Interviewer: What is the target, and where does the binder sit?

Designer: It is a SnoaL-like domain-containing protein from Gammaproteobacteria. An 81-residue helical minibinder lies across a site of strands, loops and a helix, with both aromatic and charged side chains. All structures here are modelled, so every effect on binding is a prediction rather than a measurement.

Interviewer: The target sequence is: MTQEQILAACKAGISAWQQAFNSQDAAGCAAQYAEGTVMEARPFGTFTGREEIQAFWQNIMDQGFSDVDYTDVKWEKIGDNGYLLTASWTMNKAFGVVHNEHWTIQEDGKARLIADDFEVQGER

The starting binder is: QETATQRLLRLYRRLEREGYSSEEIAEILERLVEEAVADRTGERRKSKKRLLYMAAWYQFRDRDPEVAEYFKRLKEEAKRQ

Modelled complex:
């Protein structure tokens, strides 16, 4: 795959995550993470693996959070098969940042998160 | 870096081992939340405090329902302000 193709796959990955969240589909959010991935969800805690990650996003949705949007998006190449994302984001009732999300091409050709570190900075 | 809820959980485990009641623990943890927002004022403080109450509720909902309910009430009270 070219670097352009890898970046496009990573962008498709976060688009799929965003679409799942905005459809209130916690399983769809979790599917964007590779098995065993560690998600640092500041200030809530650390969640490991798809089951814990899915439960986290389900609880966020149950609390009435919706409509995620990204701004100040930056992609930085890492290794041969991946990109690091940093960004700001908003939801209907919250805002925050992506400190670091590592998207990488998986064996099936899809990009998935292998590390995630984001921070909710406040309610709005 | 240790998140605010990781600090709450670490303190919770210590106090539980030392034999404090859930009510006593919740009151102590609330003071840690107040410390975590002390560098902010006005709406920024309120916003972060509501967030940390929700995070504490989330952290304790299965571990210690009495502590979780304490923070849920604080979250609802803060929301009305």
């Amino acid at each position: 795959m070219t670097q352009e193709q890898i970046l496009a796959a990573c962008k498709a990955g976060i688009s799929a995550w965003q679409q799942a969240f905005n459809s209130q589909d916690a399983a769809g959010c979790a599917a964007q993470y590779a098995e065993g991935t560690v998600m640092e969800a500041r200030p809530f805690g650390t969640f490991t693996g798809r089951e814990e990650i899915q439960a986290f996003w389900q609880n966020i949705m149950d609390q009435g959070f919706s409509d995620v949007d990204y701004t100040d998006v930056k992609w930085e190449k890492i290794g041969d098969n991946g990109y690091l994302l940093t960004a700001s984001w908003t939801m209907n009732k919250a805002f925050g940042v992506v400190h670091n999300e590592h998207w990488t091409i998986q064996e099936d050709g899809k990009a998935r998160l292998i590390a995630d570190d984001f921070e909710v900075q406040g309610e709005r | 870096q240790e998140t605010a809820t990781q600090r709450l959980l670490r303190l919770y485990r210590r106090l539980e081992r030392e034999g404090y009641s859930s009510e006593e623990i919740a009151e102590i943890l609330e003071r840690l939340v107040e410390e975590a927002v002390a560098d902010r004022t006005g709406e920024r403080r309120k916003s972060k405090k509501r967030l940390l109450y929700m995070a504490a509720w989330y952290q304790f909902r299965d571990r210690d329902p009495e502590v979780a309910e304490y923070f849920k009430r604080l979250k609802e009270e803060a929301k009305r302000q």

What does Trp57Glu + Tyr58Leu do in the binder's third helix?

Designer: It ranks worse than the start. Trp57 originally rests against target Gln63, and Tyr58 against target Phe44, Phe47, Phe56 and Asn59. The mutant has no reliable placement. Losing aromatic surface may matter, but neither mutation can be blamed individually.

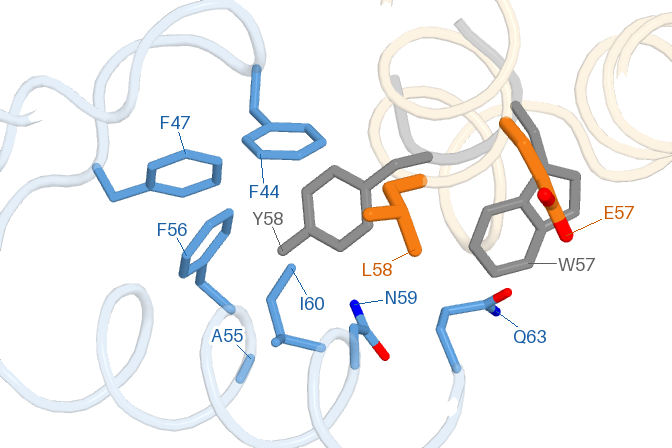
Trp57Glu + Tyr58Leu near target Phe44, Phe47, Phe56 and Gln63, with old side chains gray, new ones orange and target residues blue. The close-ups each come from a single predicted structure, whose polar contacts are dashed; some don't hold up in repeat predictions, and the text doesn't count them.

Interviewer: And Leu51Val, in the same helix?

Designer: Predicted binding is reduced. Leu51 fits against target Pro43, Phe44, Val120 and Gly122. The shorter valine may fill that space less well in this design, though its position is uncertain.

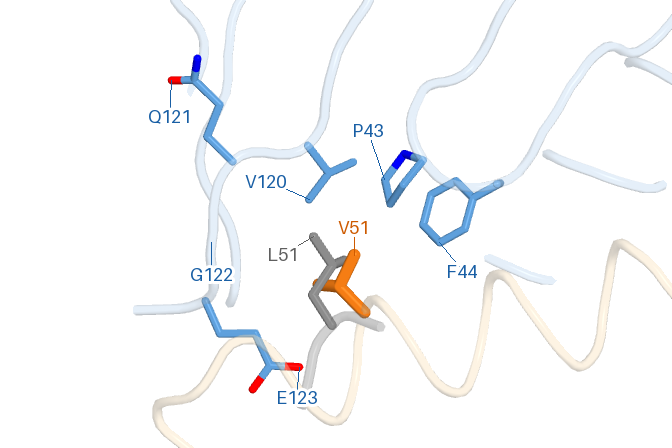
Leu51Val beside target Pro43, Phe44, Val120 and Gly122.

Interviewer: What about Tyr58Arg?

Designer: It is predicted to weaken binding. Arginine's contacts are unresolved, but a flexible, charged side chain probably suits the target's phenylalanine cluster less well than tyrosine's ring.

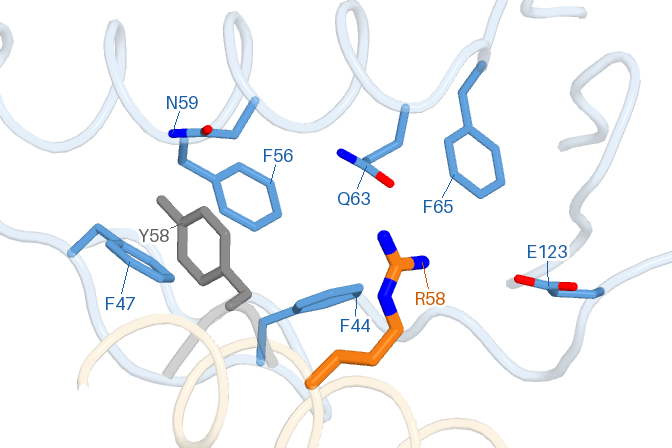
Tyr58Arg laid onto the earlier pose, near target Phe44, Phe47 and Phe56.

Interviewer: How does Leu51Ala fare?

Designer: This design ranks worse and yields no dependable arrangement. Alanine keeps only a methyl group, presumably giving up much of leucine's packing around target Pro43 and Val120.

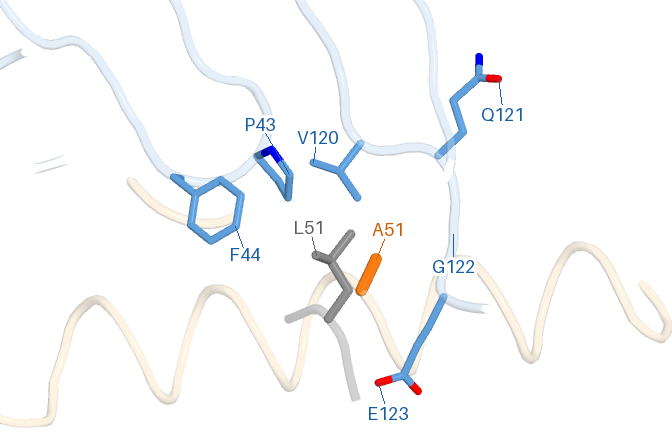
Leu51Ala with target Pro43, Phe44 and Val120.

Interviewer: And Leu51Ala + Arg61Glu?

Designer: The modelled interaction gets weaker, so the start remains the running best. Arg61, farther along the third helix, only grazes target Asn59. Reversing its charge does not rescue the alanine design, and the new contacts are uncertain.

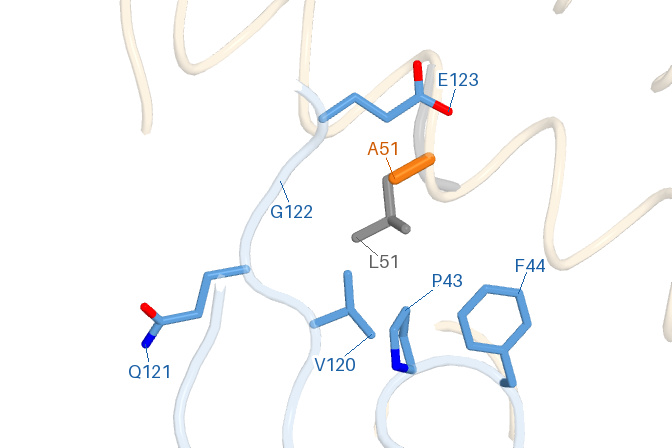
Leu51Ala from the double mutant, overlaid on the earlier pose beside target Pro43, Phe44 and Val120.

Interviewer: What happens with Leu51Val + Met54Leu?

Designer: It ranks far better and becomes the running best. Val51 keeps target Pro43, Val120 and Gly122, exchanging Phe44 for Glu123. One helical turn away, Leu54 meets target Phe44, Gln63 and Phe65, as methionine did. Salt bridges also appear from binder Lys48 to target Glu119 and from binder Lys75 to target Glu123.

Since Leu51Val alone ranks worse, Met54Leu makes the difference alongside valine, perhaps by letting the helix settle differently. Its effect without valine is unknown.

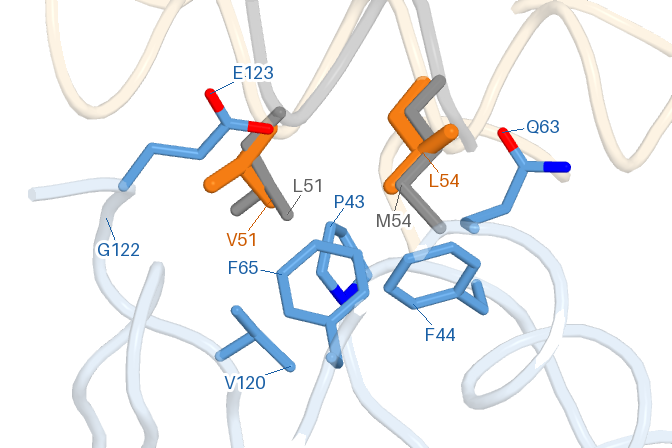
Leu51Val + Met54Leu against target Pro43, Phe44, Gln63, Phe65 and Val120.

Interviewer: On that background, what does Ser47Phe do?

Designer: It is predicted to be very damaging. Ser47, early in the third helix, hydrogen-bonds to the backbone of target Glu123. The mutant cannot be placed with confidence; phenylalanine lacks the hydroxyl and may crowd this close approach.

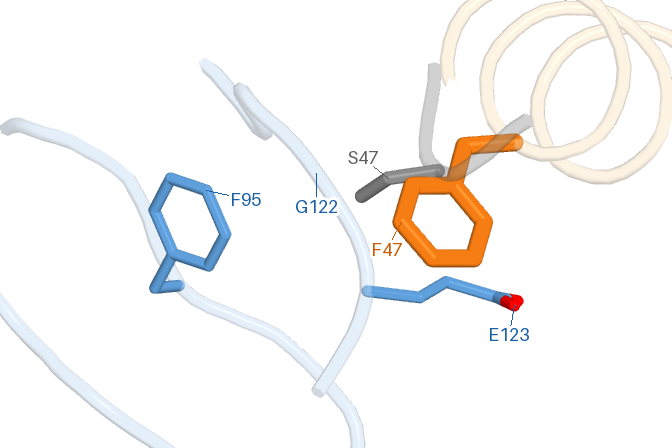
Ser47Phe near target Phe95, Gly122 and Glu123.

Interviewer: And Arg50Leu, a turn farther along?

Designer: Predicted binding is improved, and the mutation is kept. Leucine gives up arginine's salt bridge to target Glu123 but still lies against that residue, while binder Ser47 gains contact with target Phe95 and Gly122. A snugger local fit may outweigh the lost charge pair.

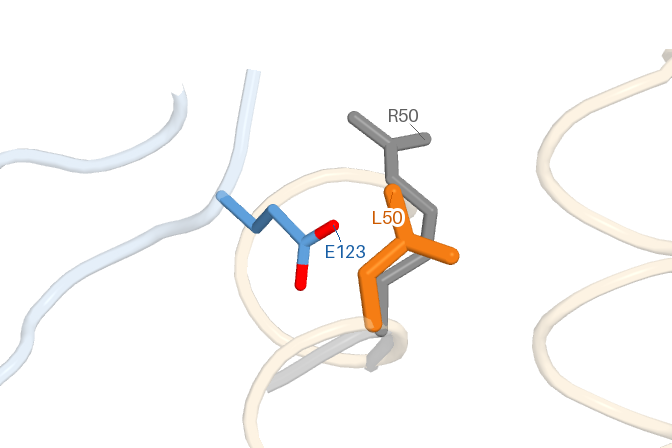
Arg50Leu beside target Glu123.

Interviewer: How about Tyr58Met?

Designer: It ranks far worse than the running best. No trustworthy geometry emerges, but the result suggests that a flexible hydrophobic chain cannot replace tyrosine against the target's phenylalanines.

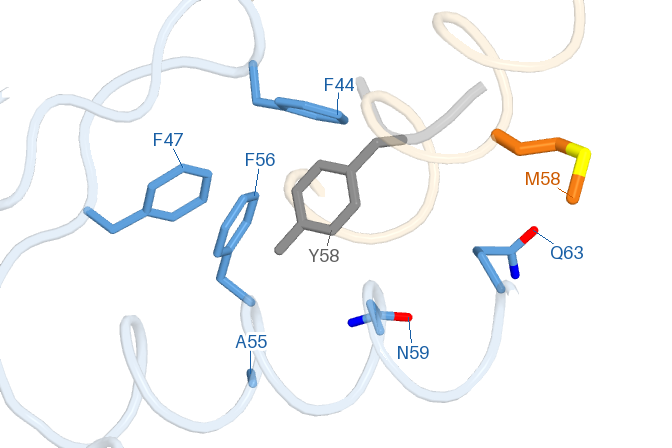
Tyr58Met superimposed on the earlier pose, with target Phe44, Phe47 and Phe56.

Interviewer: What does Lys75Met do in the fourth helix?

Designer: The modelled interaction gets much weaker. The salt bridge to target Glu123 gives way to a glancing touch, and binder Leu54 loses target Gln63. Methionine is similar in length but neutral, which points to the charge as important.

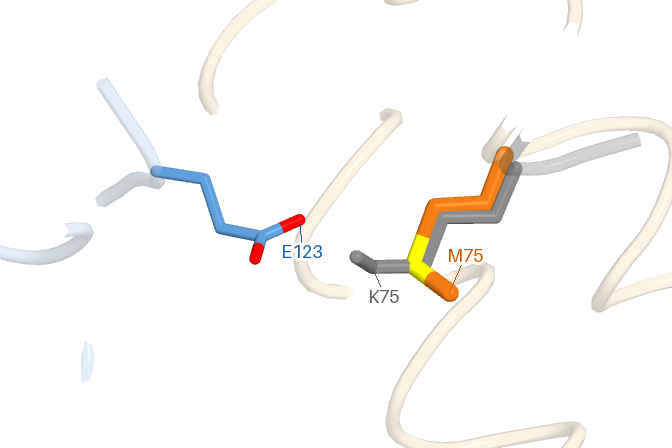
Lys75Met next to target Glu123.

Interviewer: And Tyr58Phe?

Designer: Predicted binding is sharply reduced, with no reliable placement. Only the hydroxyl is removed, so a ring alone seems insufficient. Tyrosine's modelled contacts show packing but no hydrogen bond to the target, and do not explain so large a loss.

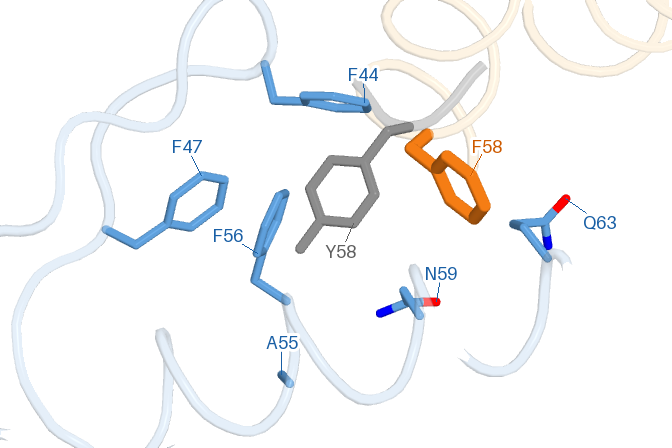
Tyr58Phe laid onto the earlier pose, near target Phe44, Phe47, Phe56 and Asn59.

Interviewer: What about Tyr58Arg in the current design?

Designer: It ranks far worse. Its geometry is again unsettled, and the mutations gathered elsewhere apparently make the target's aromatic patch no more welcoming to arginine.

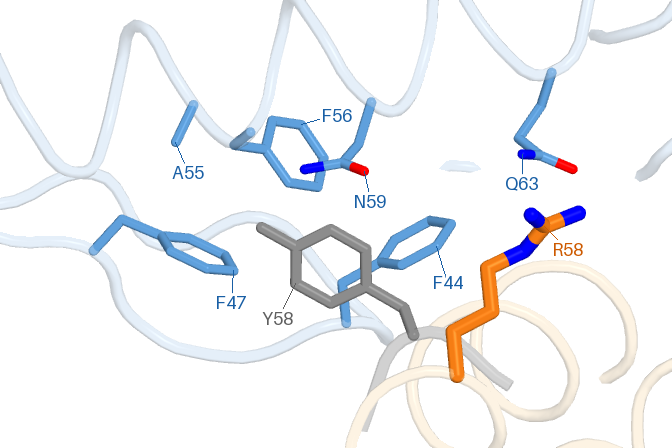
Tyr58Arg overlaid on the earlier pose, among target Phe44, Phe47, Phe56 and Asn59.

Interviewer: How does Lys48Arg fare in the third helix?

Designer: It is predicted to strengthen binding and joins the running best. Arginine preserves the salt bridge to target Glu119 and adds a hydrogen bond to the backbone of target Val120, although binder Ser47 loses its packing with target Gly122. The broad guanidinium group probably helps by serving several partners at once.

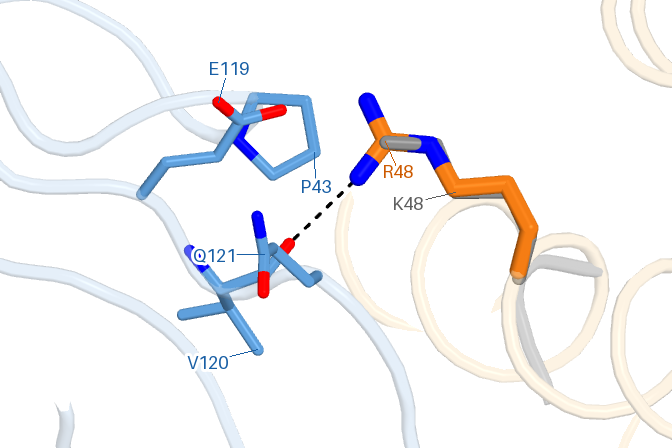
Lys48Arg with target Glu119, Val120 and Gln121.

Interviewer: And Leu50Arg, restoring the original residue?

Designer: That is predicted to be highly damaging, so leucine stays. Leu50 rests against target Glu123, while the restored arginine cannot be located reliably. This agrees with the earlier preference for leucine, though the contacts do not account for the size of the drop.

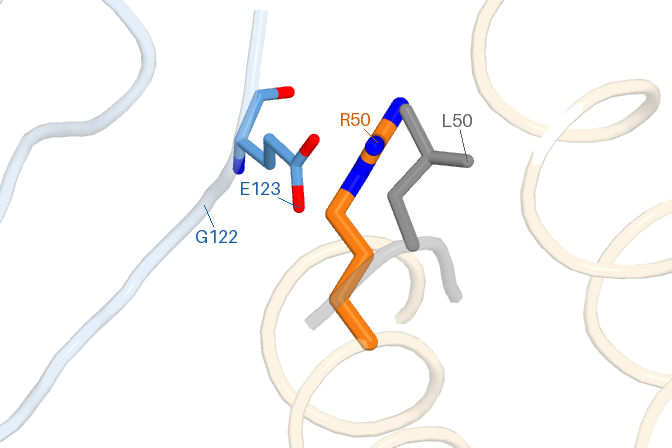
Leu50Arg superimposed on the earlier pose, beside target Gly122 and Glu123.

Interviewer: What does Thr5Gly do in the first helix?

Designer: It ranks better and is carried forward. Threonine touches target Pro43 and hydrogen-bonds to the backbone there and at Phe44. Glycine makes a backbone-to-backbone hydrogen bond with Pro43, while binder Thr3 gains a bond to that same backbone and contact with target Gly45. Removing the side chain may let the chains approach more closely.

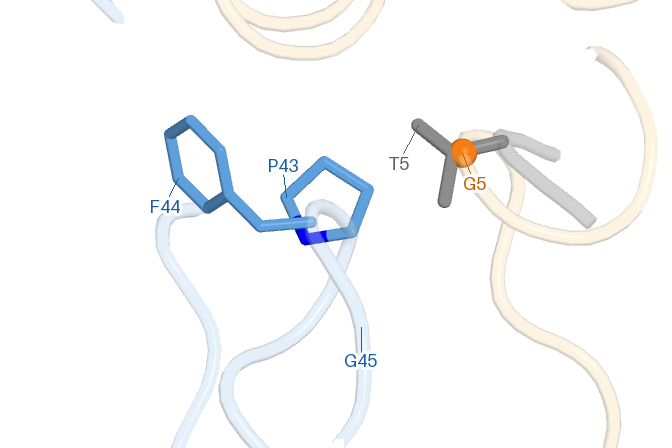
Thr5Gly beside target Pro43, Phe44 and Gly45.

Interviewer: And Lys79Met, in the fourth helix?

Designer: Predicted binding is greatly reduced. Lys79 sits near target Lys93, whereas methionine makes no consistent contact with the target. Removing a like-charge pairing might be expected to help, so the contacts leave this result unexplained.

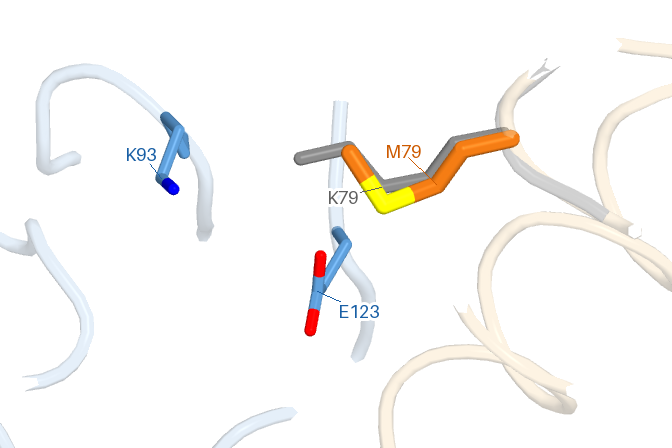
Lys79Met with target Lys93 and Glu123.

Interviewer: Which design is best overall?

Designer: The one carrying Thr5Gly + Lys48Arg + Arg50Leu + Leu51Val + Met54Leu. It ranks far better than the start, and its interface is predicted with confidence.

Its sequence is: QETAGQRLLRLYRRLEREGYSSEEIAEILERLVEEAVADRTGERRKSRKLVLYLAAWYQFRDRDPEVAEYFKRLKEEAKRQ

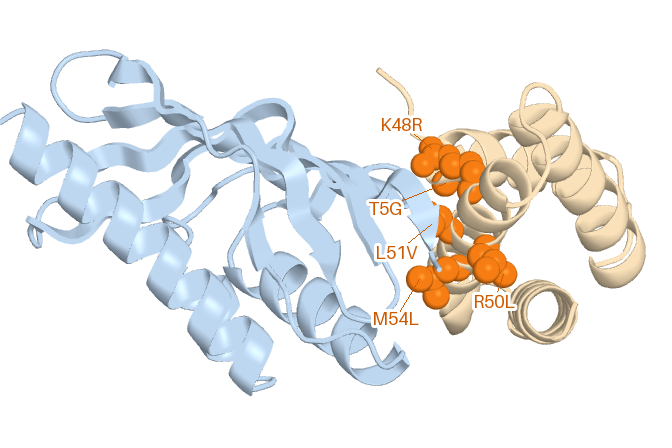
The whole final complex, with the target pale blue, the binder pale orange and side chains that differ from the start as orange spheres.

Interviewer: What does this target want from a binder?

Designer: The predictions favor a hydrophobic helix face over target Pro43, Phe44 and their neighbors. On the binder, that means Val51 paired with Leu54, and tyrosine at 58 against the phenylalanine cluster.

Along the target strand from Glu119 to Glu123, they favor a small, hydrogen-bonding Ser47 on the binder, Arg48 to reach both carboxylate and backbone, nonpolar Leu50, and positively charged Lys75. Glycine at binder position 5 suits the backbone around target Pro43.

They disfavor bulk at binder position 47, arginine at 50, alanine at 51, methionine in place of Lys75 or Lys79, and every replacement tried for Tyr58, even phenylalanine.